Biochemist: What are the two sequences?

The target, a helicase helix-turn-helix domain-containing protein from Clostridiaceae: MAGEKRKKVIIDNETRKVDEIAIDMLKNNIKIDEVSKEIEVSISTILGYVTDYIKEFGENGFNINLNDFYNEEEEETILKAINKVGYEKISLIKKELPDYIKYEAIRAVILKEFFKA

The starting 72-residue minibinder: SGEEELETYFEMFYIAVQILLAVKHAIKANGASPELERLLERVRQIIHTLMQIIKALIREIYGEEAVEEYEQ

Modelled complex:
């Protein structure tokens, strides 16, 4: 039990190094597609890092075209799901949505509407 | 141990990405050259290899679900 909790903490600490890298690359005007390709982390995960960064530091100004990740129909559907379950747990939102709506669309809508990114 | 191995590979990954950023900066500041482009490609190959090793170790030590969480 204790060893398994320690293993989880080690993984979480190491993934924080990856988020610092991704944020630094974005601040150096590397497009999110390129960041995703270069460090081999999904776009959805990188959008999650951006959300966490804004929550922690209150700073936005990332050069990301969030509208590229969803259309108007998807946006409305995602917002209805958020209205029902909140935006804090992405997996709860995903469960309310059709399977074709991807995690990056959900994260992009959250950033656009609730974090003014 | 497997955990020490994983930590070492994450440290190597971090360093490799810092080198990638330095090369990209040099290209921006001085213009591209065949030498800089070759270096960029080699660093990309190193990063790819490191990420594959990291994912394989996570899968072996913590199972497939841990790899999926990393990629979500």
């Amino acid at each position: 039990m204790a060893g398994e909790k320690r293993k989880k903490v080690i993984i979480d600490n190491e993934t924080r190094k990856v988020d610092e890298i991704a944020i630094d690359m974005l601040k150096n005007n590397i497009k999110i597609d390129e960041v995703s390709k270069e460090i081999e982390v999904s776009i959805s995960t990188i959008l999650g890092y951006v959300t966490d960064y804004i929550k922690e530091f209150g700073e936005n100004g990332f050069n990301i075209n969030l509208n590229d990740f969803y259309n108007e129909e998807e946006e409305e559907t995602i917002l209805k799901a958020i209205n029902k379950v909140g935006y804090e747990k992405i997996s709860l939102i995903k469960k309310e949505l059709p399977d074709y709506i991807k995690y990056e669309a959900i994260r992009a809508v959250i950033l656009k509407e609730f974090f003014k990114a | 141990s497997g955990e020490e191995e994983l930590e070492t590979y994450f440290e190597m990954f971090y360093i490799a990405v810092q080198i990638l950023l330095a090369v990209k900066h040099a290209i921006k500041a001085n213009g591209a050259s065949p030498e800089l482009e070759r270096l960029l490609e080699r660093v990309r190959q190193i990063i790819h290899t490191l990420m594959q090793i990291i994912k394989a170790l996570i899968r072996e030590i913590y199972g497939e679900e841990a790899v999926e969480e990393y990629e979500q």

Where do they meet?

Structural biologist: The target's mostly helical site offers nonpolar Ile21, Met25 and Ile39 alongside acidic Glu34, Glu38 and Glu40. Every structure and binding effect here is computed, not measured. Each variant is compared with the template, the best design so far.

Biochemist: In the binder's first helix, Tyr14 rests on target Ile21, and Leu21 on target Met25. What do Tyr14Gln and Leu21Lys do?

Structural biologist: The pair comes out behind in the prediction, with no reliable placement. Losing two hydrophobic contacts may explain it.

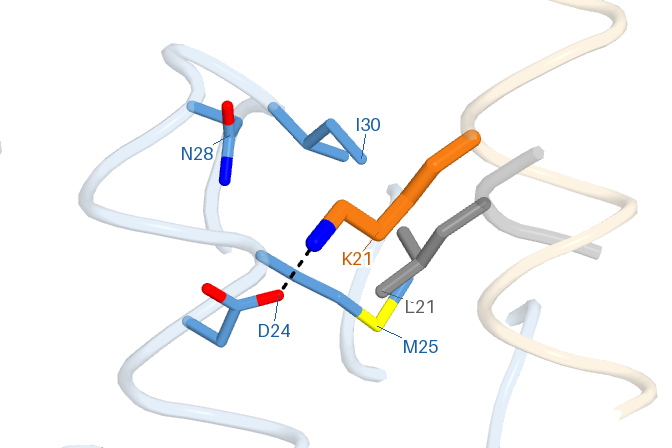
Leu21Lys near target Met25 and Asn28, with the old side chain gray, the new one orange and target residues blue. Dashes in these pictures mark polar contacts in a single prediction; the text goes by what most predictions agree on, which may be fewer bonds.

Biochemist: And Tyr14Arg with Leu21Ile, at the same positions?

Structural biologist: This is a better predicted binder and becomes the template. Arg14 keeps the contact with target Ile21 and adds a salt bridge to Glu20, while binder Ile21 touches Met25 and Asn28. Either mutation could be responsible.

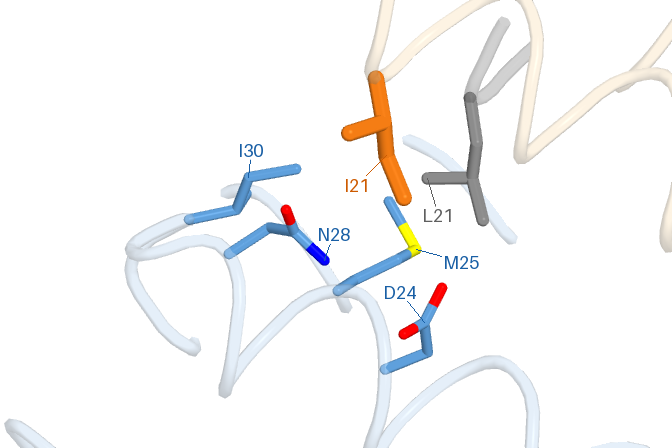
Leu21Ile near target Met25 and Asn28.

Biochemist: What about Arg14Gln with Met51Gln? In the second helix, Met51 grazes target Val18 and Ile39 through Val41.

Structural biologist: The prediction puts it far behind, without a dependable pose. Glutamine lacks arginine's charge and methionine's nonpolar character, and either could matter.

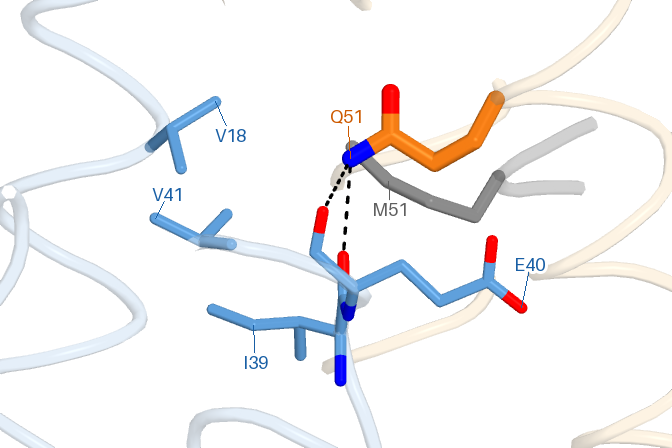
Met51Gln near target Val18, Ile39, Glu40 and Val41.

Biochemist: Glu71, in the third helix, only brushes target Ser42. How does Glu71His fare?

Structural biologist: It is a poorer predicted binder, and its position is uncertain. So faint a contact doesn't explain that.

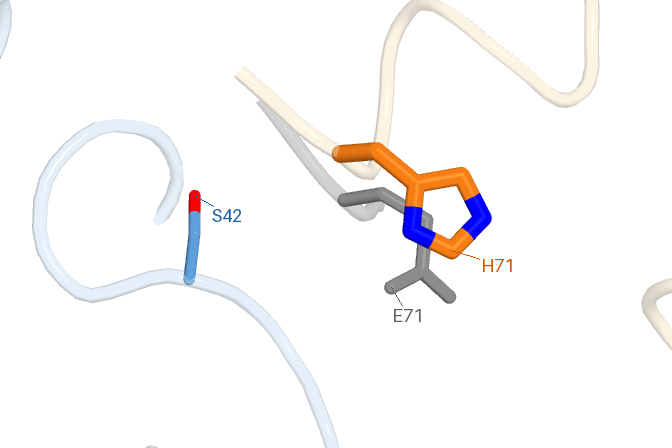
Glu71His near target Ser42.

Biochemist: Binder Lys24 touches target Ile30 and forms salt bridges with Glu34 and Glu38. What happens with Lys24Phe?

Structural biologist: It falls behind in the prediction. The ring lies against Ile30 and Glu34, but both bridges vanish, so charge probably matters here.

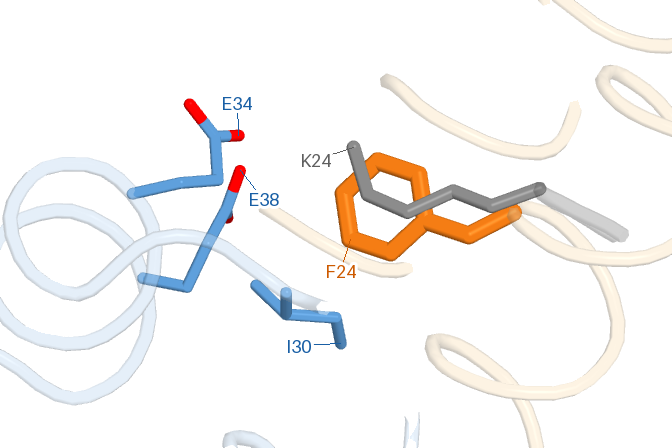
Lys24Phe near target Ile30, Glu34 and Glu38.

Biochemist: Binder Phe10 leans on target Lys17. And Phe10Ile?

Structural biologist: That comes out far ahead in the prediction and is the new template. Ile10 still touches Lys17, and a few contacts elsewhere disappear. A smaller side chain may fit more easily, but the contacts don't explain the gain.

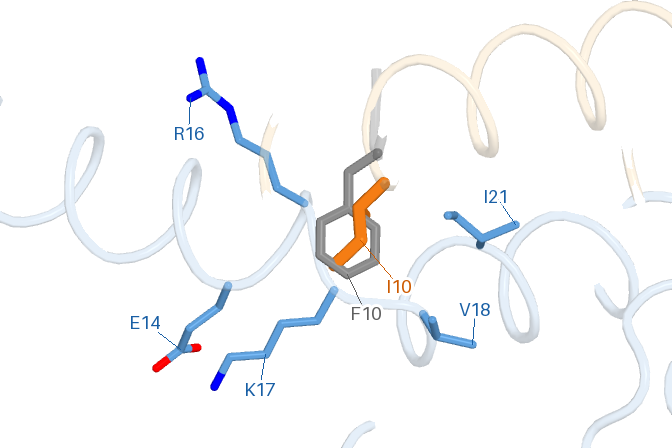
Phe10Ile near target Glu14, Lys17 and Ile21.

Biochemist: What does Glu71His do on this template, where Glu71 still skims target Ser42?

Structural biologist: Again it is a poorer predicted binder. His71 skims Ser42 too, and binder Leu6 gains a contact with target Glu14, leaving the cause unclear.

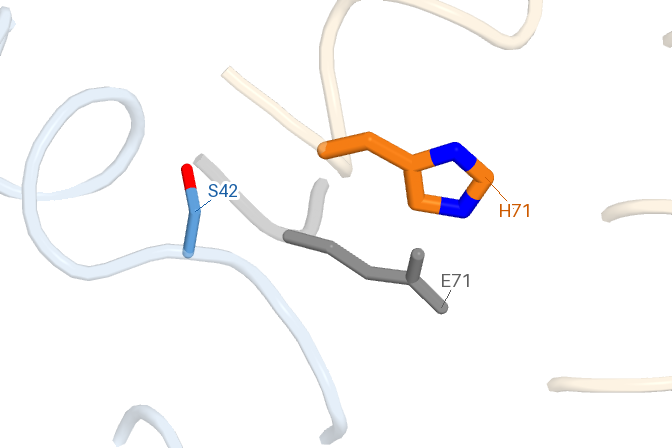
Glu71His beside target Ser42.

Biochemist: Binder Ile21 sits against target Met25 and Asn28. What about Ile21His?

Structural biologist: It lands far behind in the prediction. Histidine touches Met25 and Ile30 and hydrogen-bonds to Glu38, but binder Arg44 loses Glu38 and Gln52 loses Glu40. The new bond seems to come at the expense of existing ones.

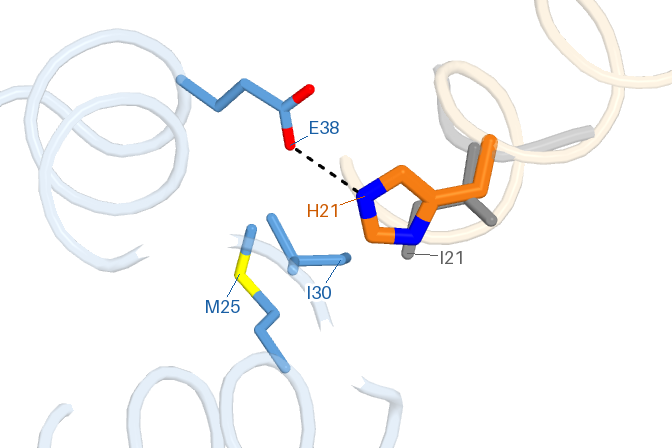
Ile21His near target Met25, Ile30 and Glu38, with the old binder laid onto the new pose.

Biochemist: Binder Val17 covers target Ile21 and Met25, and Arg44 pairs with Glu38. How do Val17Leu and Arg44Asn fare together?

Structural biologist: They make a much poorer predicted binder, with no trustworthy pose. Leucine may crowd the patch, and asparagine cannot form a salt bridge; their effects can't be separated.

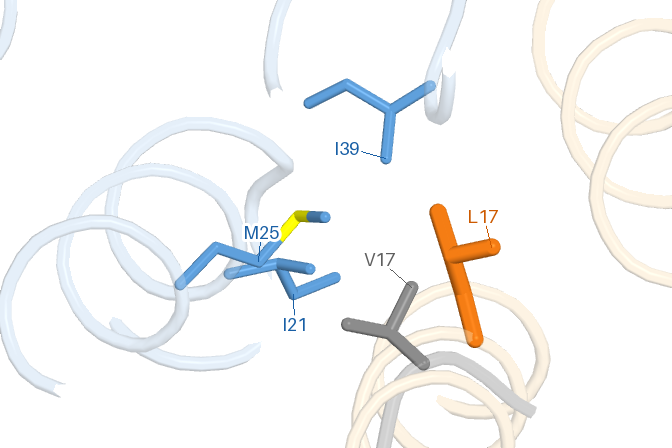
Val17Leu near target Ile21, Met25 and Ile39, with the variant laid onto the template's pose.

Biochemist: And Ile21Tyr with Tyr70Glu? Besides binder Ile21's contacts with Met25 and Asn28, Tyr70 has a backbone hydrogen bond with target Ser42.

Structural biologist: The variant trails far behind in the prediction and cannot be placed reliably. Tyrosine may be too bulky at 21, or a new negative charge unwelcome near an acidic surface.

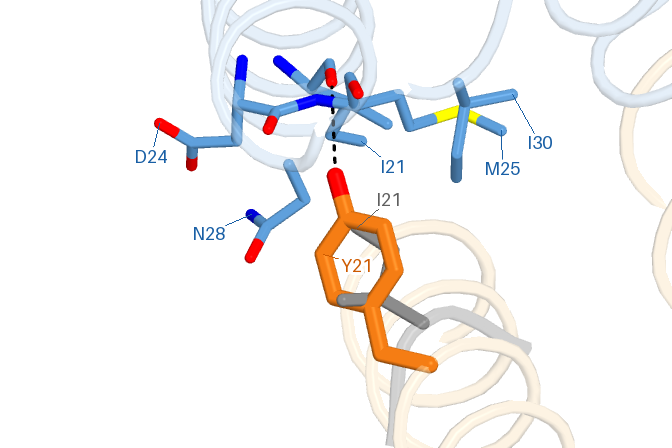
Ile21Tyr near target Met25, Asn28 and Ile30.

Biochemist: Binder Ile10 touches target Lys17, and the terminal Gln72 has a backbone hydrogen bond to Ser42. What follows from Ile10Arg with Gln72Ser?

Structural biologist: A poorer predicted binder, docked differently. Arg10 pairs with target Glu88, and Ser72 grazes Glu88 and Lys89. Perhaps Lys17 repels arginine at the original site, though neither mutation is isolated.

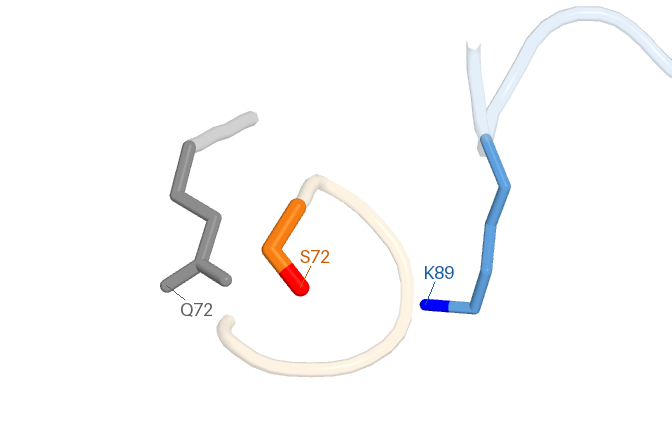
Gln72Ser near target Lys89, with the old binder laid onto the new pose.

Biochemist: What about Arg44Lys, at the salt bridge to target Glu38?

Structural biologist: It comes out far behind in the prediction. Lys44 keeps that bridge, but binder Lys24 loses its own to Glu38. Arginine's shape may let both share the glutamate.

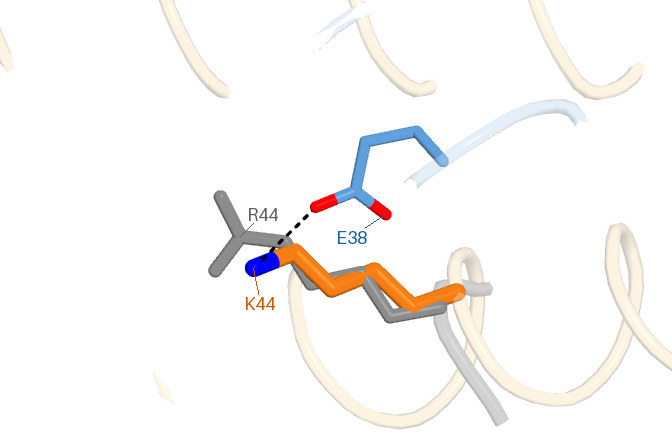
Arg44Lys near target Glu38.

Biochemist: Binder Lys55 hydrogen-bonds to the backbone of target Glu40, and Glu69 has a backbone hydrogen bond to Thr45. And Lys55Arg with Glu69Gln?

Structural biologist: The prediction ranks it far behind. Arg55 retains its bond, but Gln69 has no steady partner, and binder Gln52 lets go of Glu40. Those losses may account for it, whichever mutation causes them.

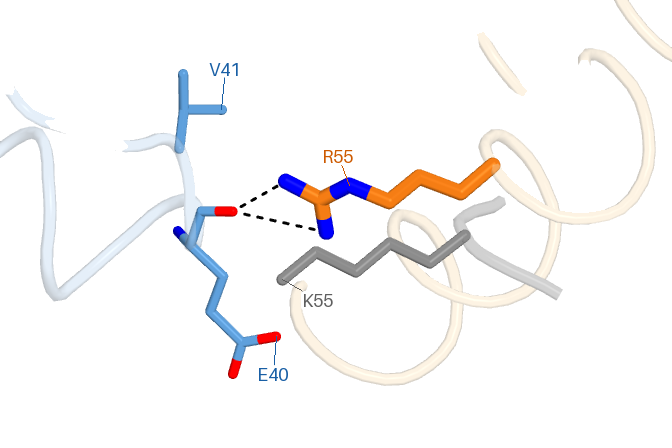
Lys55Arg near target Glu40 and Val41.

Biochemist: Binder Leu20 lies against target Glu38, with Glu71 lightly touching Ser42. How does Leu20His with Glu71Ser do?

Structural biologist: It is a far poorer predicted binder, lacking a convincing pose. Histidine might disturb the charge pairs around Glu38, but the change at 71 could also contribute.

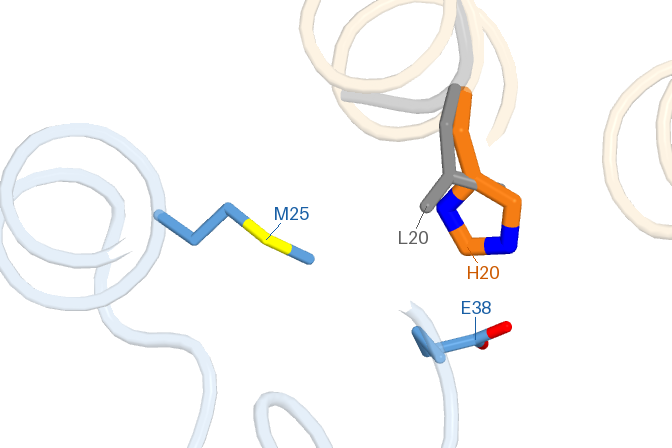
Leu20His near target Met25 and Glu38, with the variant laid onto the template's pose.

Biochemist: Binder Gln52 hydrogen-bonds to target Glu40. What does Gln52Lys do?

Structural biologist: It drops far behind in the prediction, with its placement in doubt. Opposite charge evidently isn't enough; glutamine's length and amide may suit this spot better.

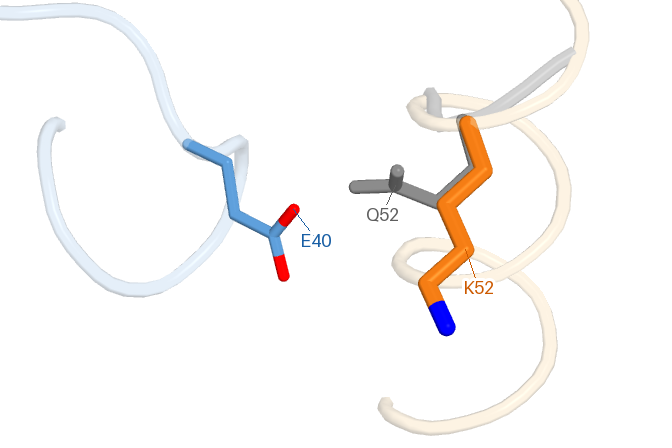
Gln52Lys near target Glu40, with the variant laid onto the template's pose.

Biochemist: Binder Phe13 spans target Val18, Ile21 and Ile39. And Phe13Leu?

Structural biologist: It comes out ahead in the prediction and takes over as template. Leu13 touches only Ile21 of the three, so added contact isn't the reason. Less bulk may let the helix settle more comfortably.

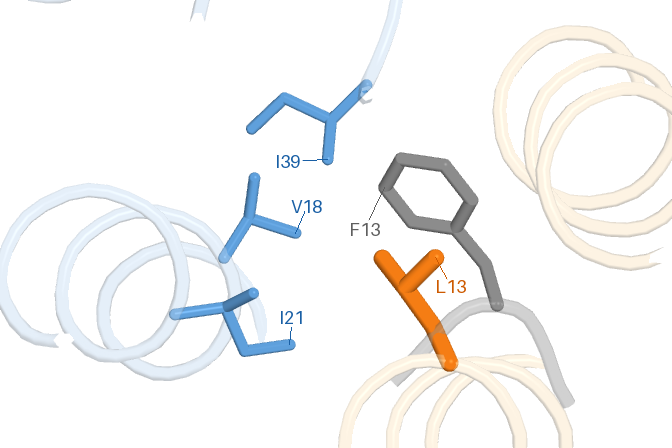
Phe13Leu near target Val18, Ile21 and Ile39.

Biochemist: Binder Tyr70 now rests on target Val18 and Val41, keeping its backbone bond with Ser42. What about Tyr70Leu?

Structural biologist: The two are about level in the prediction, so tyrosine stays. The backbone bond survives, while the valine contacts and Gln52's bond to target Glu40 go. Binder Ala66 gains target Ile11. The ring appears dispensable.

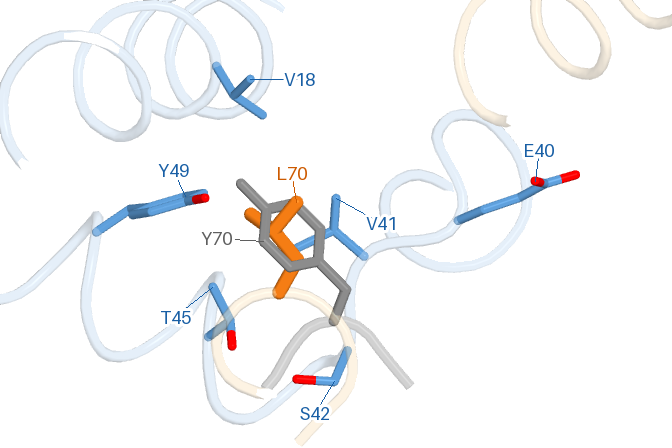
Tyr70Leu near target Val18, Val41 and Ser42.

Biochemist: Binder Leu6 grazes target Glu14, and Met51 sits on Ile39. How do Leu6Tyr and Met51Gln fare?

Structural biologist: Together they give a much poorer predicted binder. Tyr6 lies against Glu14 and Gln51 bonds to Ile39's backbone, but binder Ile47 loses Ile39, and Gln52 and Lys55 lose Glu40. Both variants carrying Met51Gln fall far behind, which casts suspicion on it without isolating it.

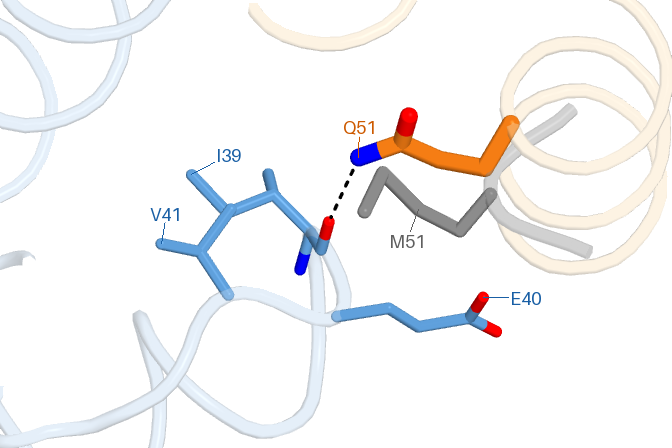
Met51Gln near target Ile39, Glu40 and Val41.

Biochemist: Binder His48 lies against target Glu40 and hydrogen-bonds to it. And His48Tyr?

Structural biologist: The prediction places it far behind. The binder docks differently, with Tyr48 against target Phe115 and Lys116. The larger ring probably cannot reproduce histidine's fit at Glu40.

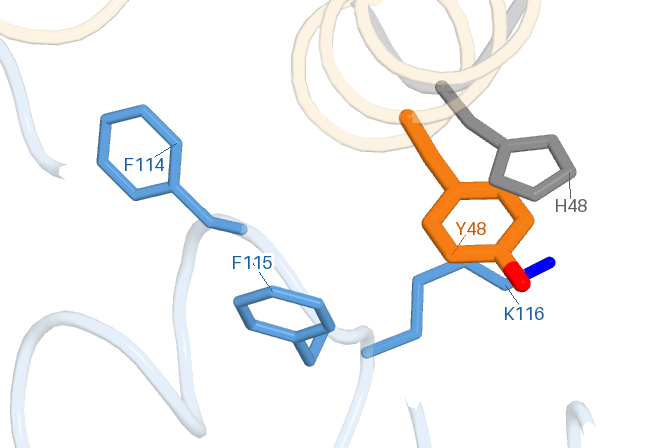
His48Tyr near target Phe115 and Lys116, with the old binder laid onto the new pose.

Biochemist: Which design is best overall?

Structural biologist: The one carrying Phe10Ile, Phe13Leu, Tyr14Arg and Leu21Ile. It is a far better predicted binder than the start, with a confidently modelled interface.

Its sequence: SGEEELETYIEMLRIAVQILIAVKHAIKANGASPELERLLERVRQIIHTLMQIIKALIREIYGEEAVEEYEQ

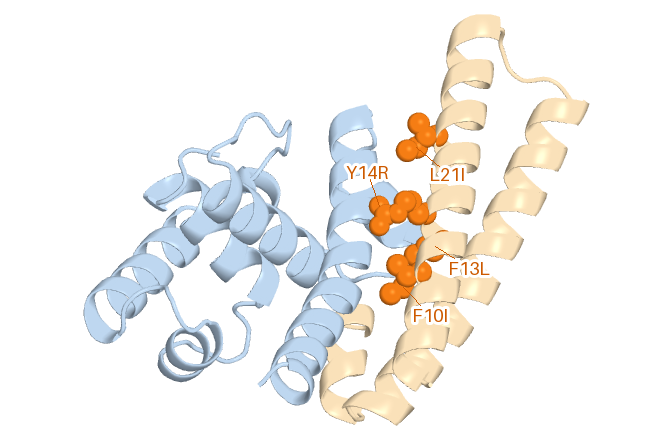
The final complex, with the target pale blue, the binder pale orange and side chains that differ from the start as orange spheres.

Biochemist: What does this target want from a binder?

Structural biologist: The predictions favor modest aliphatic side chains along the first helix: Ile10 against target Lys17, and Leu13, Val17 and Ile21 over the target's Ile21 and Met25. The best design also keeps Leu20 against Glu38, and Ile47 and Met51 against Ile39.

Around that patch, they favor particular partners for the target's glutamates: Arg14 for Glu20, Lys24 for Glu34 and Glu38, Arg44 for Glu38, and His48 and Gln52 for Glu40, with Lys55 reaching its backbone. The third helix adds backbone bonds at Ser42 and Thr45.

They weigh against phenylalanine at binder positions 10, 13 and 24, histidine at 21 and 71, and tyrosine at 48. Lysine at 44 or 52 is also disfavored, so complementary charge alone does not secure a better predicted binder.